A nanobody against a bacterial enoyl-ACP reductase-like protein

The surface this nanobody covers is a patchwork of short helices, loops and strands on a bacterial enoyl-ACP reductase-like protein, where aromatic and aliphatic side chains lie among polar groups. Every structure and binding change described here is computed, and none is measured.

Target sequence: MKKTGSITILTASSTAARLPGTAGLAAINGALEIMVPILAKDLKPIRVNAISPGVIDTPWWNFLNEKDKQETFRQFSQQIPVGRIGAAEEIAQAIAGVVTNNYLNGSVIFCHGGLS

Starting nanobody, our first lead: QVQLVESGGGLVQPGGRLRLSCAASGFTLSTYSMQWYRQSPGTERELVAAIPDYGDLIDYGDSVKGRFTISRDNAKTTVYLEMNSLKPEDTATYYCSASDMVSEYWGRGTQVTVSS

Co-folded model of the target and the binder:
């Protein structure tokens, strides 16, 4: 059995890196996403992919009080084509997909319900 | 993988002060919000303070507002909790937490005891 593995990078380009004041964060995440297919070549046979989550209901939002958090989620639900906030399990499923599918390599997968 | 190590707990008299630190290690390109929680025996874990990786929005639990201050040093990847005017009801195990859009990481906790 050959040694194989994969690296899955979680980027912020579909959430935090799209907000006002985050241009530096956006630049870092953009550079990383461009690097993903290059890293896949450089680190062969290790596969390298990235997942970019959208708006997901996790404790990441705990810096907002509950009222402001729920209003933010309501507003995003109206913008998101699938009409709702994502769940952490849905991002975990995307990660599991890139970890287990040996033909996925060098990809950036946006898991955000259609948010753009 | 992200690992969190709390420090700075101990025994202190009422009215005293403590500074807790949470050192984060493990490289990821995800943006993390950071939280402090506390738990006394027989109670549910409660949110004490939360801080984003960017921006000025910070939330505090009502019972600690005005007495506790959360801060973050991104260069050192460390989050602090400055605790002033400590009361016996602040006695608890304090936990540091980090969250992104899929994962939640926890430290092992540090004990704070406020007693004469």
């Amino acid at each position: 059995m050959k040694k194989t593995g994969s690296i899955t990078i979680l980027t912020a380009s579909s959430t935090a890196a799209r907000l006002p004041g985050t241009a530096g964060l956006a630049a870092i995440n953009g550079a990383l996403e461009i690097m993903v297919p290059i890293l896949a070549k450089d680190l062969k046979p290790i596969r390298v992919n990235a997942i970019s989550p959208g708006v997901i209901d996790t404790p990441w939002w705990n810096f907002l009080n509950e009222k402001d958090k729920q209003e933010t989620f309501r507003q995003f639900s109206q913008q998101i084509p699938v009409g709702r906030i994502g769940a952490a399990e849905e991002i975990a499923q995307a990660i599991a997909g890139v970890v287990t599918n040996n033909y996925l390599n060098g990809s950036v997968i946006f898991c955000h319900g259609g948010l753009s | 993988q992200v690992q969190l190590v709390e420090s700075g707990g101990g025994l202190v008299q009422p009215g005293g002060r403590l500074r807790l630190s949470c050192a984060a290690s493990g490289f990821t390109l995800s943006t993390y919000s950071m939280q402090w929680y506390r738990q006394s025996p027989g109670t549910e874990r409660e949110l004490v303070a939360a801080i984003p990786d960017y921006g000025d929005l910070i939330d505090y639990g009502d019972s600690v507002k005005g007495r506790f201050t959360i801060s973050r040093d991104n260069a050192k990847t460390t989050v602090y909790l400055e605790m002033n005017s400590l009361k016996p009801e602040d006695t608890a195990t304090y936990y540091c937490s980090a969250s992104d859009m899929v994962s939640e990481y926890w430290g092992r906790g540090t004990q704070v005891t406020v007693s004469s």

Numbering runs sequentially along each chain, with no antibody scheme. Mutations are always in the binder, whose three recognition loops are CDR1, CDR2 and CDR3.

1. Binder Tyr32 in CDR1 grazes target Trp60, while Met101 in CDR3 nestles among target Thr15, Pro53, Ile56, Trp60 and Trp61. Do Tyr32→Met and Met101→Phe raise, lower or preserve binding? They lower it, in the prediction. The variant has no reliable pose. A rigid ring may fit poorly where methionine can bend, though either mutation could be responsible.

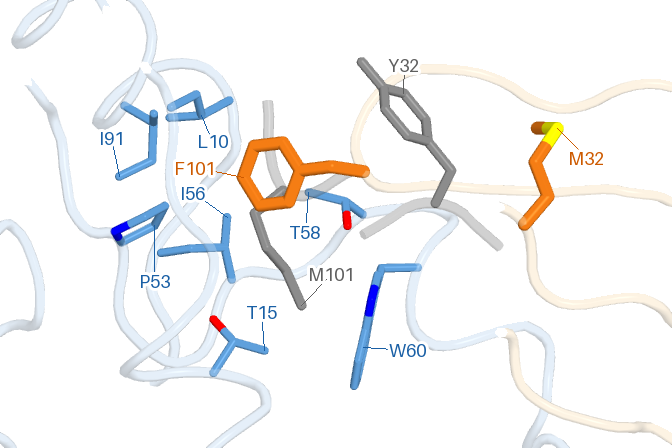
Met101→Phe and Tyr32→Met near target Pro53, Ile56 and Trp60, with old side chains gray, new ones orange and target residues blue. Only one of the repeated predictions is pictured each time, with dashes for its possible hydrogen bonds; the text goes by what most predictions agree on, which may be fewer bonds.

2. In CDR3, Asp100 rests on target Leu10 and makes a backbone hydrogen bond with target Thr58. If the binder carried Asp100→Phe, with Met101→Trp in the pocket next door, would binding get stronger? No, it is predicted to weaken sharply. The placement becomes uncertain, perhaps because two large rings crowd this loop.

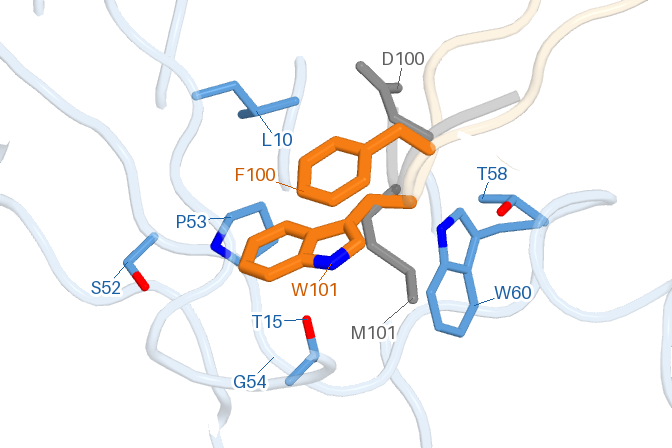
Met101→Trp and Asp100→Phe, overlaid on the earlier pose near target Leu10, Pro53 and Trp60.

3. Binder Ser30 in CDR1 pairs backbones with target Leu10, which binder Asp100 also touches. Binder Tyr32 skims target Trp60, and Tyr54 in CDR2 meets target Thr22. What is the verdict on Ser30→Arg, Tyr32→Leu, Tyr54→Leu and Asp100→Met? Strongly detrimental, by the calculation. With all three loops altered and no dependable pose, the cause stays open.

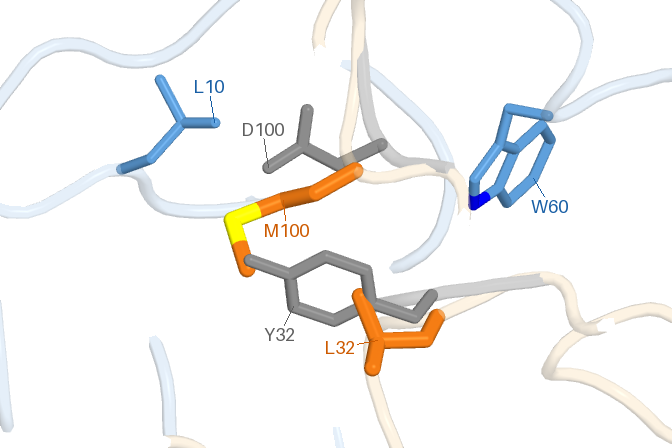
Asp100→Met and Tyr32→Leu, overlaid on the earlier pose near target Leu10 and Trp60.

4. In CDR1, Leu29 touches target Ile9 and Leu32, Ser30 holds target Leu10, and Ser33 hydrogen-bonds to the backbone of target Pro59 and Trp60. Ile58 in CDR2 brushes target Phe63. Is the variant with Leu29→Phe, Ser30→Asp, Ser33→Glu and Ile58→Leu better, worse or the same? Much worse, as modelled. No clear pose emerges. One suspect is the long, charged glutamate, placed where a small hydroxyl reaches the target backbone.

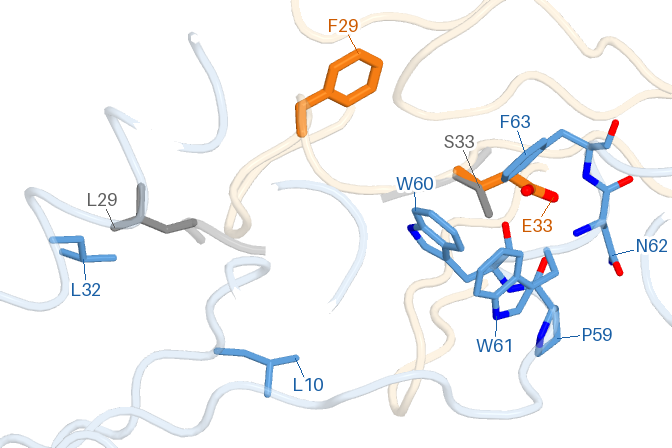
Ser33→Glu and Leu29→Phe, overlaid on the earlier pose near target Leu32, Pro59 and Trp60.

5. Binder Ile58 hardly reaches target Phe63, whereas Val102 in CDR3 sits against target Leu10, Ile91, Ala92 and Ile95. Would the binder bind better or worse after Ile58→Met and Val102→Ile? Far worse, apparently, with no trustworthy pose in the prediction. The valine's site may lack room for another carbon, but the methionine could equally disturb CDR2.

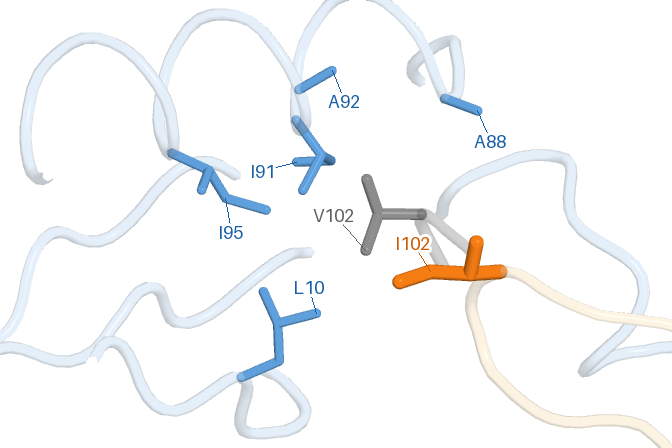
Val102→Ile beside target Leu10, Ile91, Ala92 and Ile95.

6. Thr31 in CDR1 touches target Ala12, and Asp59 in CDR2 lies against target Phe63 and Asn65. Do Thr31→Ala and Asp59→Asn raise, lower or preserve binding? They raise predicted binding, and this variant becomes the current lead. Binder Ala31 has no lasting contact, but Asn59 hydrogen-bonds to the backbone of target Asn62 and Leu64, and Met101 now reaches target Ser13. An amide can donate hydrogen bonds where a carboxylate cannot, a plausible explanation, although the two mutations come together.

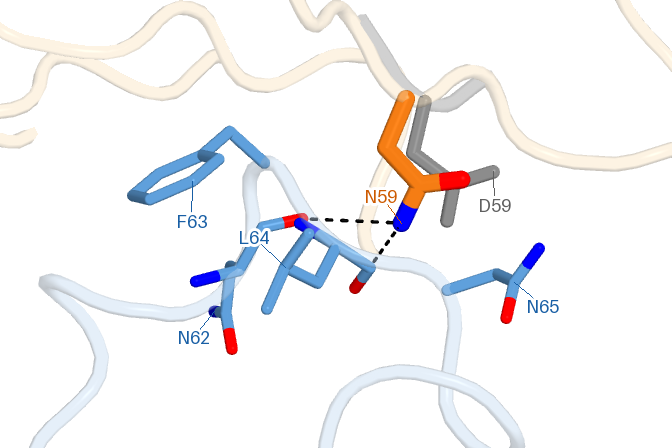
Asp59→Asn beside target Asn62, Phe63, Leu64 and Asn65.

7. Binder Tyr54 now skims the target around Gly21 and Leu25, Asn59 holds the target backbone, and Met101 and Val102 occupy their hydrophobic sites. With Tyr54→Asp, Asn59→Asp, Met101→Tyr and Val102→Thr, would binding get stronger? No, it is expected to fall steeply. The pose is unresolved. Losing the amide donor and putting hydroxyls into greasy sites could both contribute.

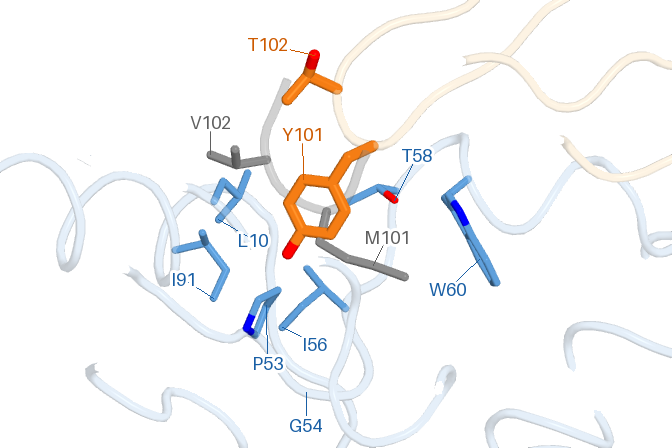
Met101→Tyr and Val102→Thr near target Leu10, Pro53, Trp60 and Ile91.

8. In CDR2, Pro52 leans on target Phe63, and Asp53 touches and hydrogen-bonds to target Trp60. What is the verdict on Pro52→Leu and Asp53→Asn? Beneficial in the prediction, so both enter the current lead. Binder Leu52 contacts both target rings, while Asn53 keeps the hydrogen bond and reaches target Leu25. Fuller packing and one less charge probably suit this hydrophobic patch.

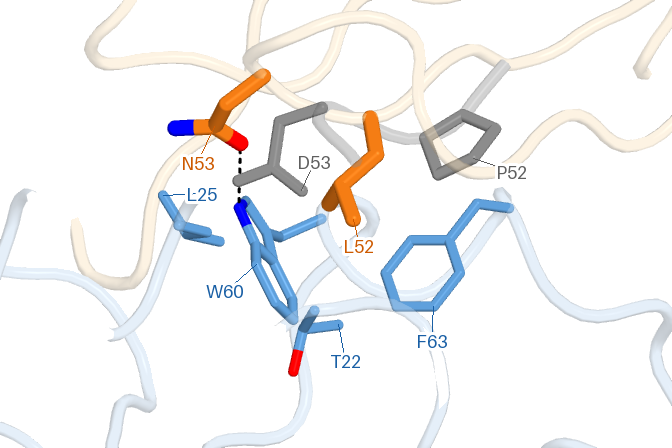
Pro52→Leu and Asp53→Asn among target Thr22, Leu25, Trp60 and Phe63.

9. Asp56 in CDR2 just reaches target Gly21 and Thr22, and binder Asp100 still contacts target Leu10 and Thr58. Is the variant with Asp56→Asn and Asp100→Ser better, worse or the same? Considerably worse, as computed. Binder Asn56 grazes only target Gly21, and Ser100 keeps the backbone bond but leaves target Leu10. That lost packing may matter, though it seems little to explain so large a drop.

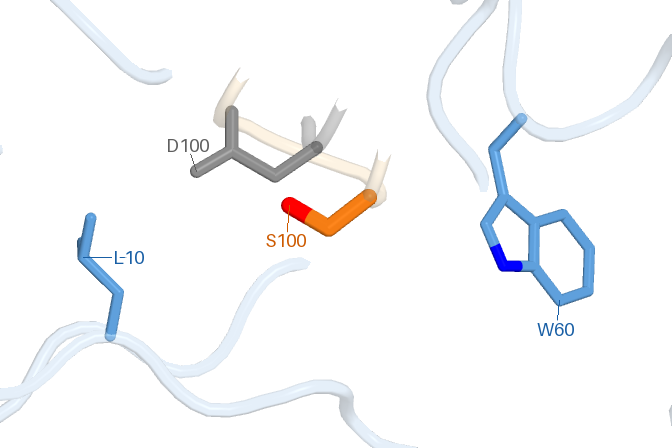
Asp100→Ser near target Leu10 and Trp60.

10. Binder Tyr54 now rests on target Leu25 and Ile28, while Asn59 bonds to the backbone of target Asn62 and Leu64. Would the binder do better or worse after Tyr54→Trp and Asn59→Asp? Predicted binding is much worse, and the pose is in doubt. Aspartate cannot supply the amide's donor, and the larger ring may add crowding.

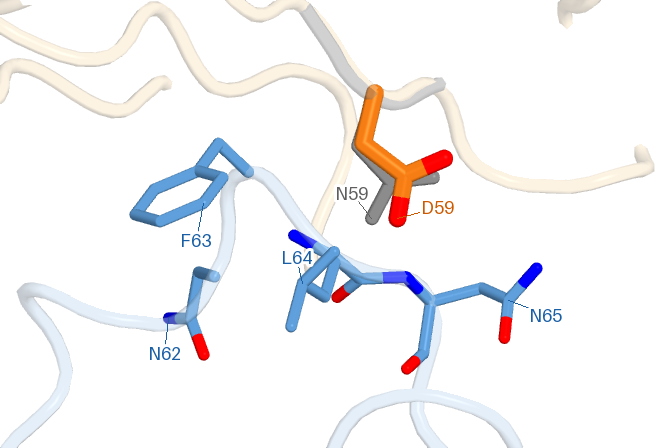
Asn59→Asp, overlaid on the earlier pose beside target Asn62 through Asn65.

11. Gln35 in CDR1 lightly touches target Pro59 and Asn62, and Leu57 in CDR2 lies on target Phe63. Do Gln35→Val and Leu57→His raise, lower or preserve binding? They lower it greatly in the calculation, leaving no settled pose. Polar histidine may partner the phenyl ring poorly, or valine may disturb the nanobody's own packing.

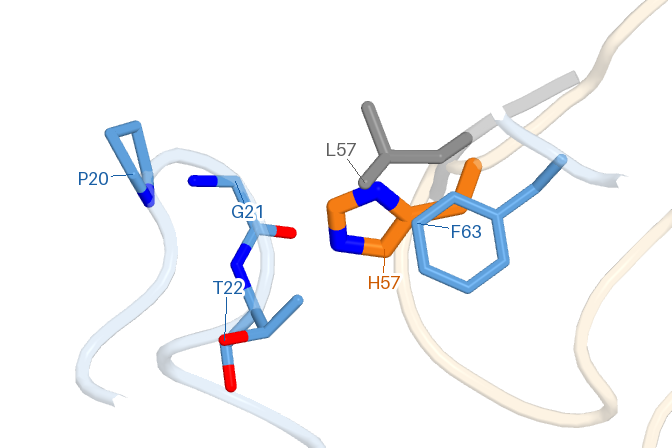
Leu57→His, overlaid on the earlier pose near target Pro20, Gly21 and Phe63.

12. Binder Ser33 hydrogen-bonds to the backbone of target Trp60, and Met101 contacts target Ser13, Pro53, Ile56 and Trp60. Would Ser33→Val and Met101→Leu make binding stronger? No, the prediction is far weaker. Binder Val33 still touches target Trp60 but loses the bond, and Leu101 trades target Ile56 for Ala12. Binder Gln35 gains a hydrogen bond to target Asn62, while Tyr54 leaves target Ile28. The missing hydroxyl and altered pocket fit are both plausible costs.

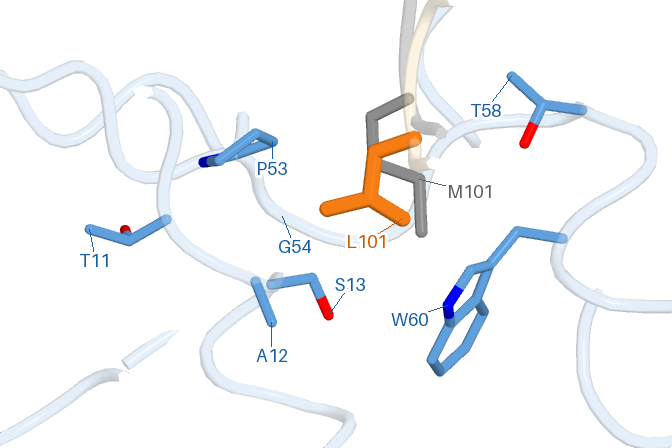
Met101→Leu near target Ala12, Ser13, Pro53 and Trp60.

13. Binder Leu57 covers target Phe63, and Asp100 meets target Leu10 and Thr58. What is the verdict on Leu57→Gln and Asp100→Gly? Detrimental, as modelled. Binder Gln57 stays on the ring, but Gly100 only skims target Thr58 and Trp60. Binder Met101 takes over the backbone bond and Val102 reaches target Ile56, while Asn53 and Tyr54 lose their packing on the target helix carrying Leu25. Glycine's flexibility may let the interface shift.

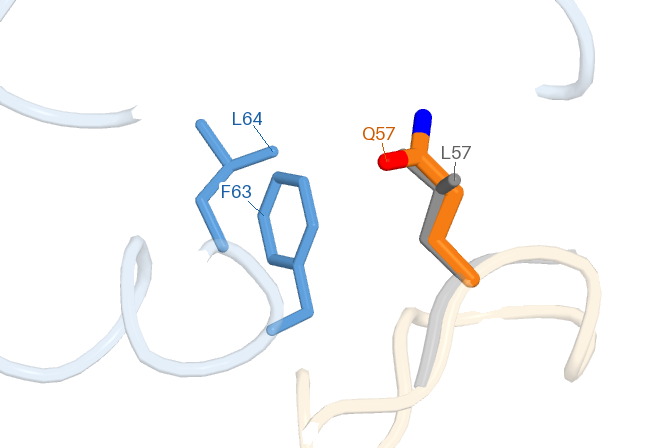
Leu57→Gln near target Phe63 and Leu64, with the old binder overlaid on the new pose.

14. In CDR2, Ala50 sits against target Asn62, and Ile58 brushes target Phe63. Is the variant with Ala50→Ser and Ile58→Tyr better, worse or the same? Far worse by prediction, with no convincing placement. These modest contacts do not explain the loss, and the loop's own shape may be involved.

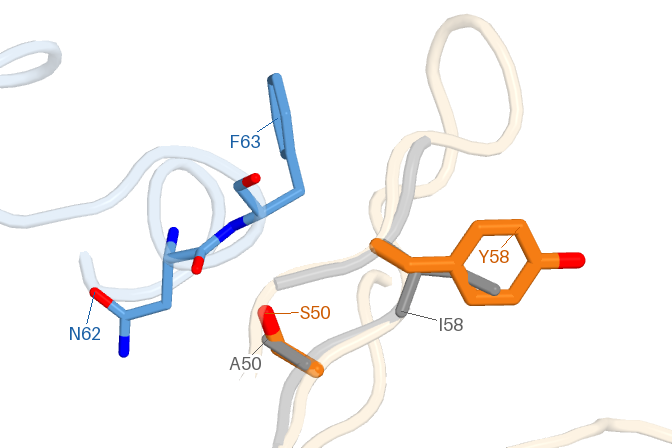
Ala50→Ser and Ile58→Tyr, overlaid on the earlier pose near target Asn62 and Phe63.

15. Binder Gln35 and Ala50 flank target Asn62, Asn53 contacts target Leu25 and Trp60, and Val102 meets target Leu10 and Ile91. Would binding be better or worse after Gln35→Trp, Ala50→Phe, Asn53→Val and Val102→Arg? Much worse, the calculation suggests, and no firm pose remains. Added bulk, a removed hydrogen-bonding group and a charge in a hydrophobic site are all candidates.

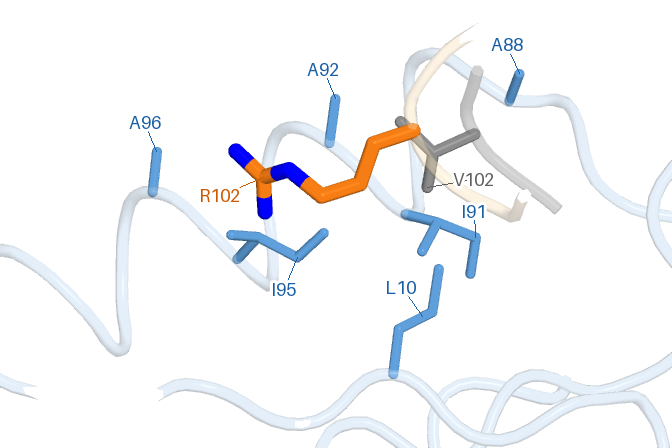
Val102→Arg, overlaid on the earlier pose near target Leu10, Ile91 and Ile95.

16. Binder Asn59 grips the backbone of target Asn62 and Leu64, and Val102 touches target Leu10 and Ile91. Do Asn59→Asp and Val102→Thr raise, lower or preserve binding? They lower predicted binding steeply, and the pose is unreliable. Both nearly preserve shape, which points to chemistry: one removes a donor, and the other swaps a methyl for a hydroxyl.

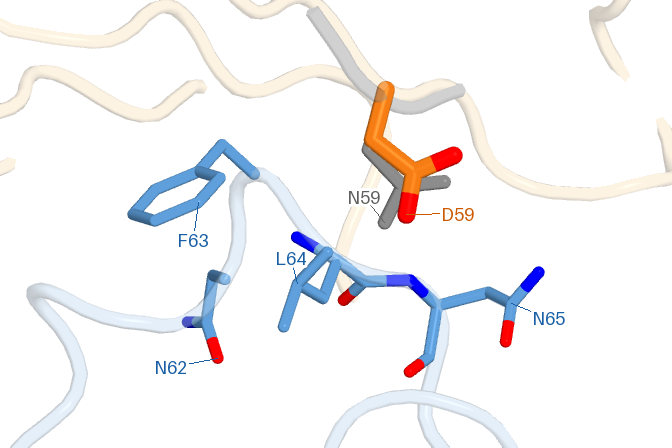
Asn59→Asp, overlaid on the earlier pose near target Asn62, Phe63 and Leu64.

17. Binder Ser30 now has no lasting contact, Tyr54 rests on target Leu25 and Ile28, Leu57 meets target Phe63, and Glu104 in CDR3 grazes target Pro59. With Ser30→Met, Tyr54→Asp, Leu57→Tyr and Glu104→Gln, would binding get stronger? Yes, it is predicted to, and all four join the current lead. Binder Asp54 hydrogen-bonds to the backbone of target Gly21 through Gly24, plausibly capping the start of a helix, where free NH groups welcome a carboxylate. Binder Met30 covers target Gly24 and Ile28, Tyr57 spans target Pro20, Gly21 and Phe63, Gln104 settles on target Pro59, and Leu52 adds target Gly21 and Thr22. Tyr54→Asp also appears in variant 7, so its companions or background evidently matter.

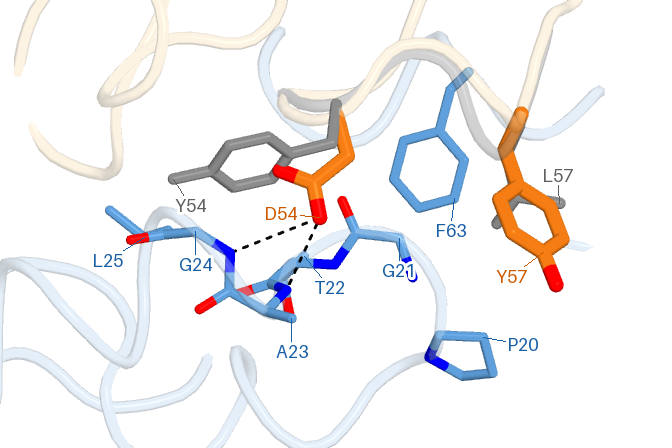
Tyr54→Asp and Leu57→Tyr near target Pro20 through Leu25 and Phe63, with the old binder overlaid on the new pose.

18. Leu29 in CDR1 no longer holds the target steadily, and Ile51 in CDR2 only brushes target Phe63. What is the verdict on Leu29→Phe and Ile51→Val? Neutral in the prediction, so the current lead stands. Neither contact pattern changes, as befits positions peripheral to binding.

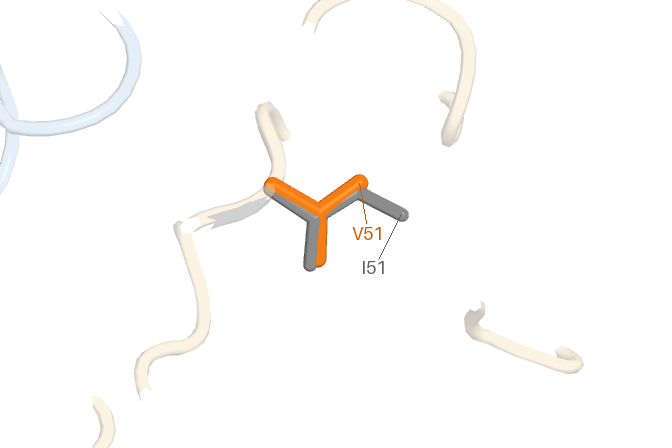
Ile51→Val, with no target residue near enough to draw.

The best design overall is variant 17, which also carries the mutations of variants 6 and 8. It is predicted to bind far better than the starting nanobody, with a confidently modelled interface.

Final sequence: QVQLVESGGGLVQPGGRLRLSCAASGFTLMAYSMQWYRQSPGTERELVAAILNDGDYINYGDSVKGRFTISRDNAKTTVYLEMNSLKPEDTATYYCSASDMVSQYWGRGTQVTVSS

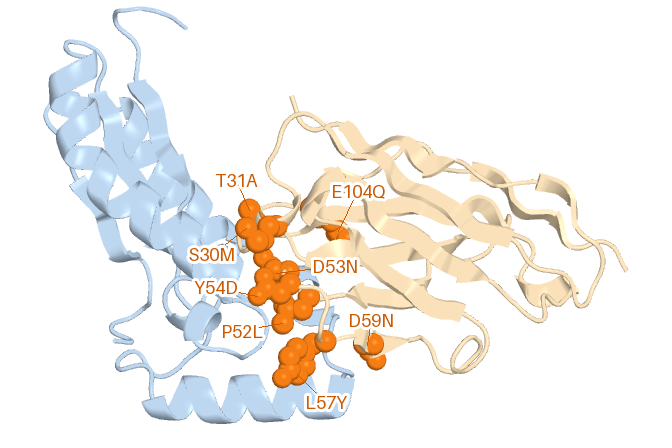
The final complex, with the target pale blue, the binder pale orange and side chains that differ from the start as orange spheres.

What does this target want? The predictions favor hydrophobic cover for its Trp60 and Phe63, supplied by binder Leu52 and Tyr57, and polar groups matched to its exposed backbone. On the binder, that means a small hydroxyl at 33, a neutral amide at 59 and a carboxylate at 54, with Asn53 and framework Tyr37 bonding to target Trp60 and Asn62. They also favor a flexible methionine at binder 101, a compact valine at 102 and aspartate retained at 100, with Met30 reaching target Ile28.

The predictions discourage rings or branching at binder 101, larger or polar residues at 102, a return to aspartate at 59 and loss of the serine at 33. Because every variant combines mutations, these preferences remain inferences, and the favored residues are best supported as a set.